# An antibody Fv against a glyoxalase-family protein from Eubacteriales

The target is a member of the glyoxalase/bleomycin resistance/dioxygenase family from Eubacteriales, and the sequence used may be just one domain of it.

Target sequence: MRIKGIDHVTINLKDVARSLWFYGELLGFERLPDVDMGDHLLRYFALPGGGRLELTEYRYETADCGDTATDKGRARHLAFEVEDVYALEKKLTDAGYLFHVPVSHVEKLGFSGGLTRDPNGFELEFLQYD

Starting Fv: VH: EVQLVESGGGLIQPGGSLRLSCVVSGFTSRYYDDSWIRQAPGKGLEWVSVIYSKNYTYYADSVKGRFTISRDSSQNTLYLQMNSLRAEDTAVYYCARSHRAIDAWGQGTLVTVSS VL: DIQMTQSPSPLSASVGDRVTITCQASQDIYKLLNWYQQKPGKAPKLLIHDASKLQAGVPSRFSGSGSGTDFTFTISSLQPEDIATYYCQQTLDWPRTFGGGTKVEIK

Computed backbone of the complex, before any changes:
């Protein structure tokens, strides 16, 4: 018996409208139908290469987790491989999404990449291999 | 190219029933939702019902309990069963398929509810 | 439900005029707004998605702008074939509500 792959990754939504625009229009992911679970709504995007991004919207007040990128046990970021990471950096920066780690070549890892945050404060990495 | 063709409209008395059908062809996307959208004479567009993956459905409050949306097992035919029809249900009924925006509409079928 | 308020309705203008239609959402929808054109006797046609992105084949005289709650649709130089009713639609939530429509007529 074998694991067949990643089915989805979940991010809890802070800003629903901006997140749907960010992943759909800005990043170009295909929006999939929502699923209403009663006390929360699941919003989906298809990821290139398979799997889905699941964005969870709770219908009640929940805590804002803040910036905990280095805390032990925290899932830090999701990384996307892209065709042209400098062009992507410009596109995102022009849309107001600052890269707190600007795109640069990382010799030890053999790629150019950088880090930004989505509208929920969730850290995203974009990279392009040599 | 996606094409949608509605049928089943006509003249019916209040309290009557009709079943609308919509045949979908040329569809290429893996993911979609299907809707019925109506337009009363001289009025704007009103969403009536939607069905999407795993048969999750939504109904406008004005039709809830009276209308039922469904799809056949092939998902090539969309239905709207309309019961207990009222004069205010008089409209052109469009079927539509979408995954980001409504990018394919049928031509519409007229339902007239009148004594 | 998210309410969408369109104005003006109706609108009369001359060929060559700049036409502006506004749409206001009852809550912040960011840029999750589409514009449709419906010519008399025809089904609606998508012109603009995500507030400002023109669909392929749509003439460049059509444009959209706005973010948040206030949105604008513009025809830079009205043509005779632009006689239609124009609808905005929010795509944040179900029901994906339409504005009331703006009927554009030629003087």

The site comprised a helical stretch from Ala17 to Glu25, the loop from Gly28 to Asp34, and the strand residues Arg43 and Ala46. All structures and binding outcomes here were computed by a prediction model, and none was measured in the laboratory.

Binder residues carry H: or L: for the heavy or light chain, numbered sequentially along each, while target residues have no prefix. Each trial was made on, and compared with, the best design so far, called the incumbent.

## CDR-L1 and CDR-H3 along the helix

Trial 1, L:Y30N, was predicted to be very harmful. L:Tyr30 had rested against Ala17, Arg18 and Trp21, and with asparagine there the Fv could not be placed reliably. A small polar amide probably could not replace the ring's broad cover of the helix.

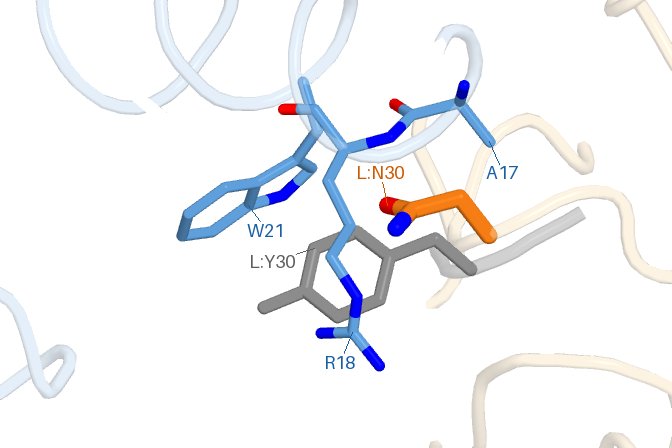
L:Y30N laid onto the earlier pose beside Ala17, Arg18 and Trp21, with the old side chain gray, the new one orange and target residues blue. Here and below, any dashes link polar atoms that lie close in one sampled model; a bond that most other predictions lack is treated as absent in the text.

In trial 2, H:R100K + H:A101R, predicted affinity rose, and the pair was carried forward. H:Arg100 had formed a salt bridge with Glu25, whereas the lysine only grazed Gly24. Neither alanine nor arginine at H:101 held a steady contact, though H:Tyr31 newly reached Ala46. These changes did not readily explain the gain, and neither mutation could be credited alone.

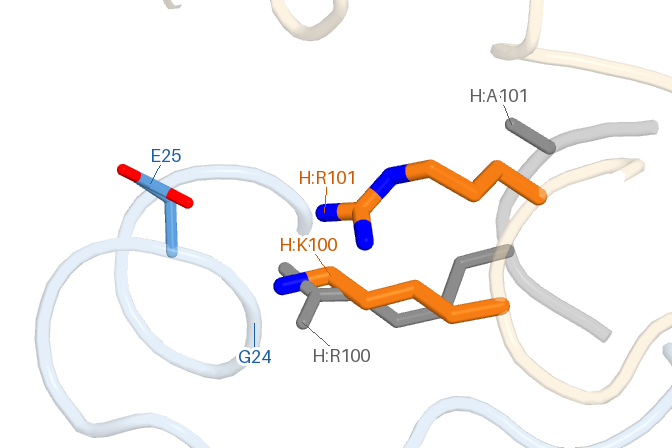
H:R100K + H:A101R near Gly24 and Glu25.

## Around the target's Glu30 and Arg31

Trial 3 made L:R96D, and predicted affinity fell sharply. L:Arg96 had sat close to the target's Arg31, so reversing its charge might have turned repulsion into attraction. Instead, no dependable binding mode emerged, suggesting that the arginine mattered for something its target contacts did not reveal.

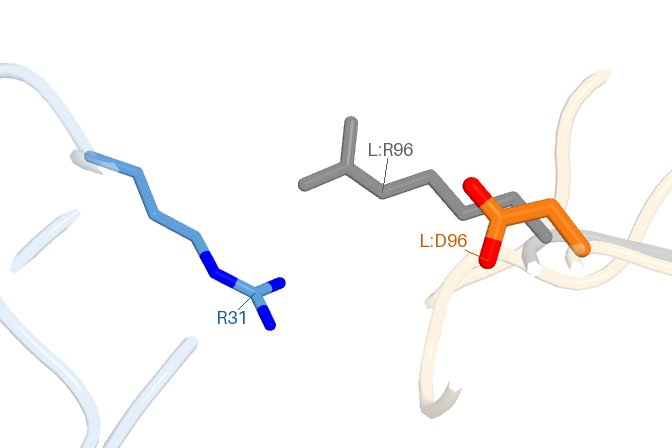
L:R96D laid onto the earlier pose, with the target's Arg31.

The pair in trial 4, H:H99Q + H:K100N, was predicted to be harmful. Glutamine kept the histidine's contact with Glu30 and added a hydrogen bond to it. Asparagine traded the lysine's light touch on Gly24 for contact with Arg31, including a hydrogen bond to its backbone. The new bonds evidently did not compensate for what was lost, perhaps the positive charge near acidic Glu25 and Glu30.

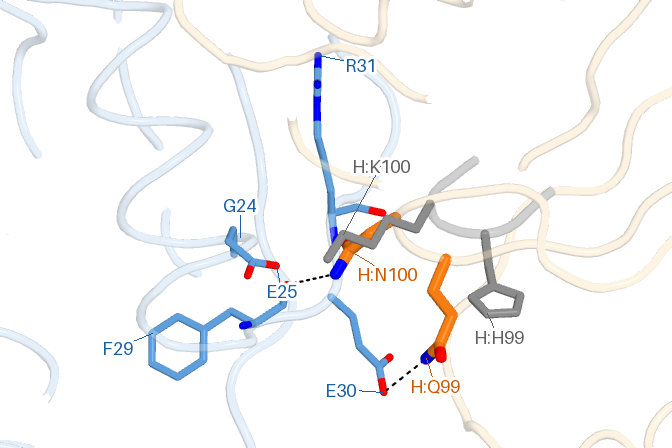
H:H99Q + H:K100N with Gly24, Glu25, Phe29, Glu30 and Arg31.

Trial 5 took H:H99Q alone, which was predicted to be harmless but no improvement, so the incumbent stood. Glutamine lay against Glu30 much as histidine had. This pointed to H:K100N, alone or in combination, as the source of the preceding loss.

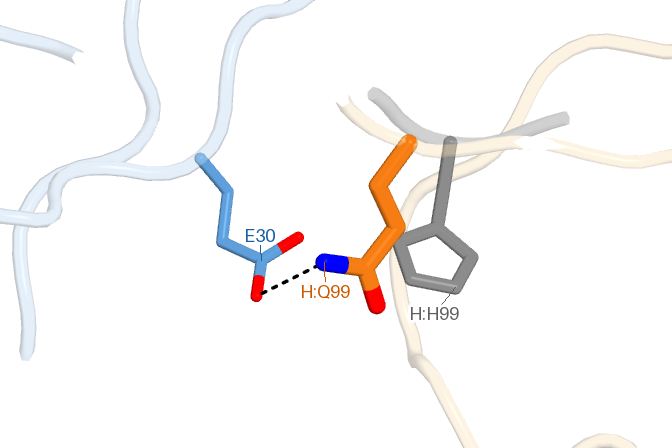
H:H99Q beside Glu30.

With L:R96H in trial 6, predicted affinity was essentially unchanged, and the mutation was not kept. Histidine made no lasting target contact, the close approach of like charges at Arg31 disappeared, and the pose shifted. H:Lys100 gained a hydrogen bond to the Gly24 backbone and L:Asp50 one to Trp21. Against that, L:Asp28 came near the similarly charged Asp15, H:Tyr31 left Leu32 and Ala46, and H:His99 left Glu30. The gains and losses apparently balanced.

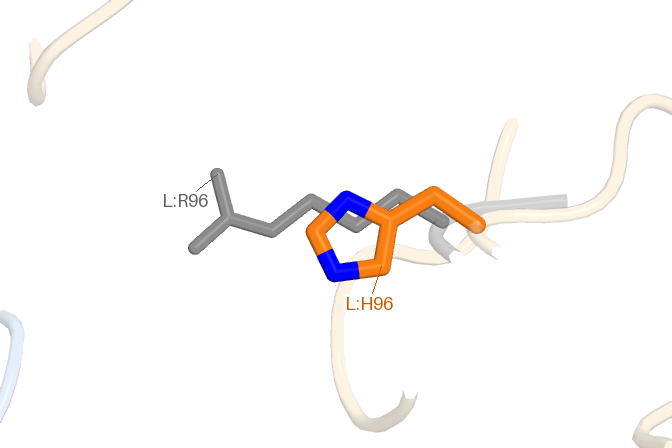
L:R96H, with the old binder laid onto the new pose and no target residue near enough to draw.

## CDR-L3 and its neighbor CDR-L1

Trial 7 combined L:T91R + L:D93W and was predicted to be severely harmful. L:Thr91 had made a backbone hydrogen bond with Arg31, and L:Asp93 a salt bridge with Arg43, despite lying near acidic Asp34 and Glu57. The variant had no trustworthy placement. Added bulk or the missing acid could have been responsible, but this trial could not separate the mutations.

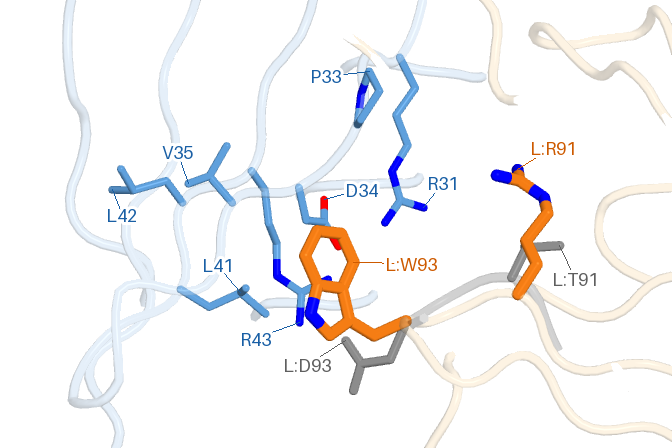
L:T91R + L:D93W laid onto the earlier pose, near Arg31, Pro33, Asp34 and Arg43.

Predicted affinity also fell steeply for L:W94N + L:R96D in trial 8. L:Trp94 had only brushed Asp34, L:Arg96 had neighbored Arg31, and the variant's position was uncertain. Because L:R96D alone had done comparable damage, little could be learned about L:Trp94.

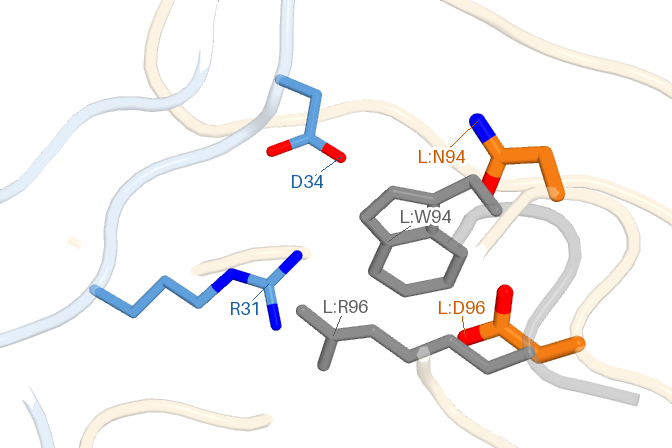
L:W94N + L:R96D laid onto the earlier pose, with Arg31 and Asp34.

Trial 9, L:R96N, brought a large fall in predicted affinity. Neutral asparagine removed the like charge beside Arg31, yet the model found no convincing complex. With histidine tolerated but aspartate and asparagine not, L:96 may have needed a larger side chain, perhaps to support the loop or the junction between the chains.

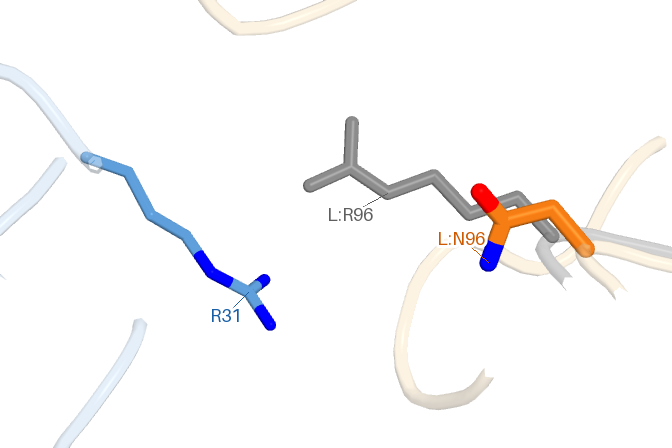
L:R96N laid onto the earlier pose beside Arg31.

In trial 10, L:Y30R + L:L92F was predicted to be highly harmful. L:Tyr30 had covered Ala17, Arg18 and Trp21, while L:Leu92 had touched Ala17 and made backbone hydrogen bonds with Arg31 and Arg43. No reliable arrangement remained. Losing the tyrosine ring again was a plausible cause, though crowding by phenylalanine could not be excluded.

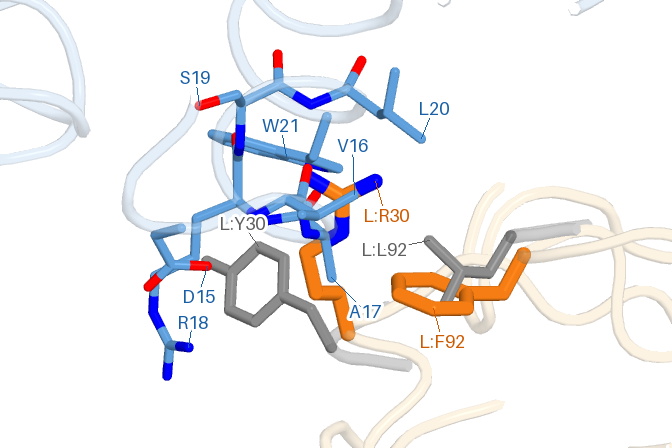
L:Y30R + L:L92F laid onto the earlier pose, by Ala17, Arg18, Leu20 and Trp21.

Trial 11 isolated L:D93W, and predicted affinity dropped heavily. Tryptophan could not supply the aspartate's salt bridge to Arg43, and the binding mode was again unresolved. Losing that bridge, or adding a bulky ring among charged residues, probably outweighed any relief from repulsion by Asp34 and Glu57. This mutation was enough to account for trial 7, leaving L:T91R unjudged.

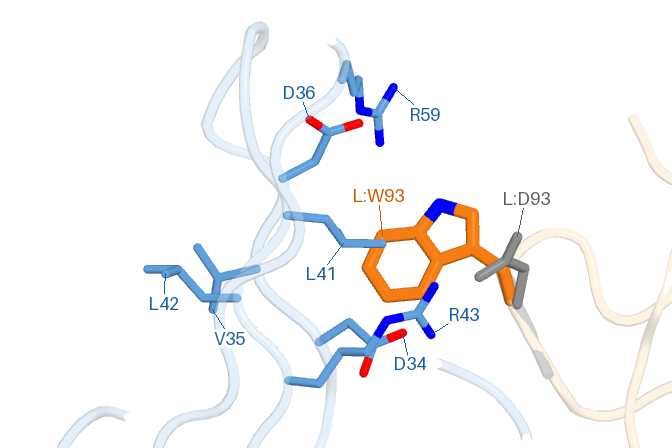
L:D93W laid onto the earlier pose, near Asp34, Asp36, Leu41, Arg43 and Arg59.

## The light chain around Trp21

L:K31R, in trial 12, was predicted to be helpful and joined the incumbent. Both lysine and arginine lay against Trp21, but the flat guanidinium group may have suited the indole ring better. Elsewhere, L:Asp50 gained a hydrogen bond to Trp21, L:Leu92 reached Leu20, and H:Tyr52 reached Leu32. Meanwhile L:Leu32 lost Ala17 and Leu20, and L:Thr91 lost its backbone bond with the target's Arg31, so the benefit may have come partly from a wider resettling.

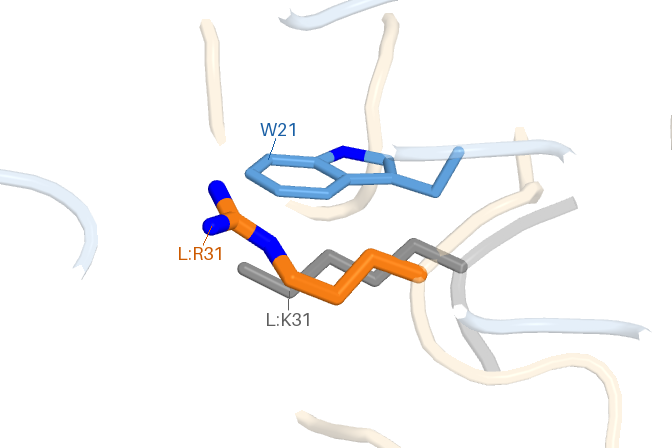
L:K31R against Trp21.

For trial 13, L:D28N + L:D50E, predicted affinity fell a long way. L:Asp28 had formed a salt bridge with Arg18. L:Asp50 had hydrogen-bonded to Trp21 and touched both it and the like-charged Glu25. The variant could not be positioned with confidence. Neutralizing the first acid could have weakened its pairing, and lengthening the second could have pushed charge toward Glu25, but neither was tested alone.

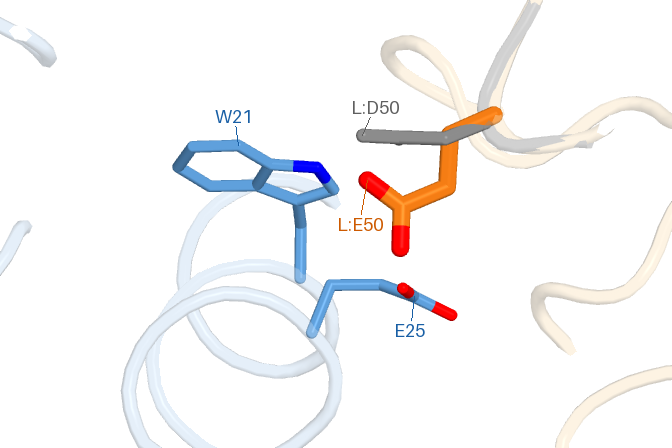
The L:D50E mutation of L:D28N + L:D50E, laid onto the earlier pose with Trp21 and Glu25.

## CDR-H2 over Pro33

Trial 14 introduced H:Y52F, which raised predicted affinity and was adopted. Tyrosine had touched Leu32 and Pro33, whereas phenylalanine kept only Pro33. H:Tyr58 gained a hydrogen bond to the Asp34 backbone and H:Lys100 one to the Gly28 backbone, while L:Trp94 lost Pro33. Removing the hydroxyl may have let the ring sit more comfortably on the nonpolar proline and its neighbors settle.

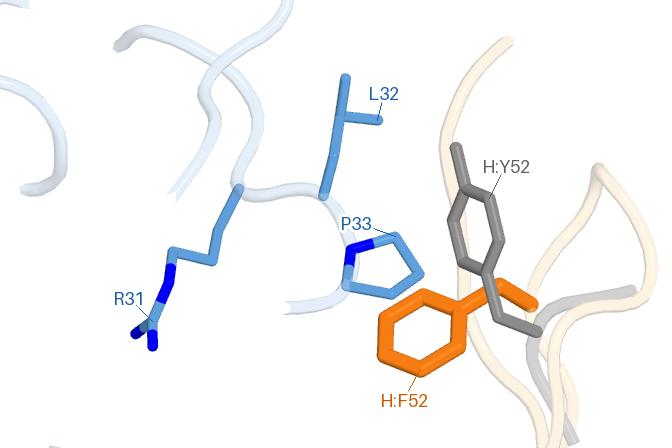
H:Y52F with the target's Arg31, Leu32 and Pro33.

In trial 15, H:Y58W was predicted to be harmful and was not retained. Tyrosine had leaned on Pro33 and hydrogen-bonded to the Asp34 backbone, but tryptophan made no persistent contact. H:Tyr31 also lost Leu32 and Ala46, and H:Lys100 its bond to Gly28. H:Ser53 gained a hydrogen bond to Glu30 and H:Lys54 touched Leu32, but H:Asp33 approached the like charge of Glu30. The larger ring, lacking the hydroxyl, probably fitted this edge poorly.

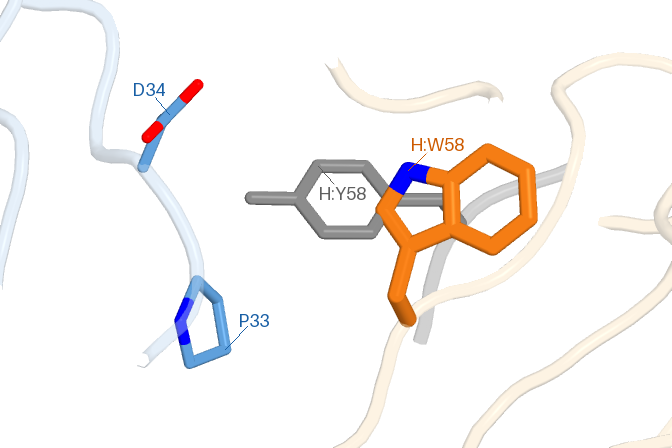
H:Y58W beside Pro33 and Asp34.

## The assembled interface

The best design carried H:Y52F + H:R100K + H:A101R + L:K31R. Its predicted affinity was far above that of the start, and its interface was modelled with confidence. In it, H:Arg101 formed a salt bridge with Glu25 and H:Lys100 one with Glu30, pairings not evident when those mutations were introduced.

Final Fv: VH: EVQLVESGGGLIQPGGSLRLSCVVSGFTSRYYDDSWIRQAPGKGLEWVSVIFSKNYTYYADSVKGRFTISRDSSQNTLYLQMNSLRAEDTAVYYCARSHKRIDAWGQGTLVTVSS VL: DIQMTQSPSPLSASVGDRVTITCQASQDIYRLLNWYQQKPGKAPKLLIHDASKLQAGVPSRFSGSGSGTDFTFTISSLQPEDIATYYCQQTLDWPRTFGGGTKVEIK

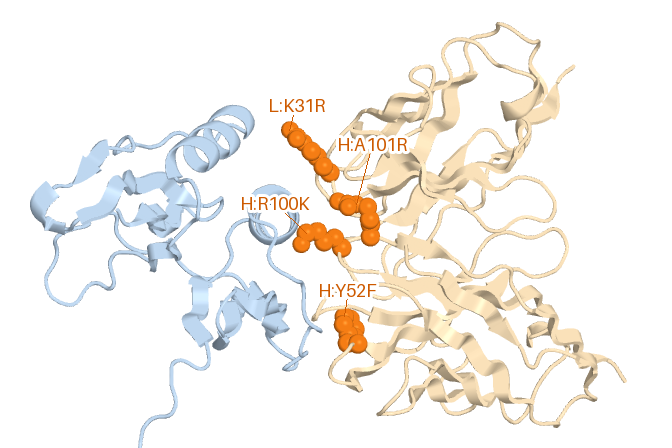
The final complex, with the target pale blue, the binder pale orange and side chains differing from the start as orange spheres.

## What the predictions favored

On the helix, the predictions favored surrounding Trp21 with an aromatic ring at L:30, arginine at L:31, leucine at L:32 and aspartate at L:50, while L:Leu92 covered Ala17 and Leu20. Charge pairing flanked this patch: L:Asp93 with Arg43, L:Asp28 with Arg18, and the basic H:100 and H:101 with Glu30 and Glu25. Of these, only L:93 was tested by a single mutation.

Over the loop, they favored aromatic side chains: phenylalanine at H:52 and tyrosine at H:58 on Pro33, with the untested H:Tyr31 and H:Tyr56 alongside. H:99 accepted histidine or glutamine, and L:96 arginine or histidine.

The changes to avoid were asparagine at L:30, tryptophan at L:93 or H:58, aspartate or asparagine at L:96, and probably asparagine at H:100. Like charges lying close together were a poor guide to improvement, since no mutation that removed such a pairing at L:93 or L:96 raised predicted affinity.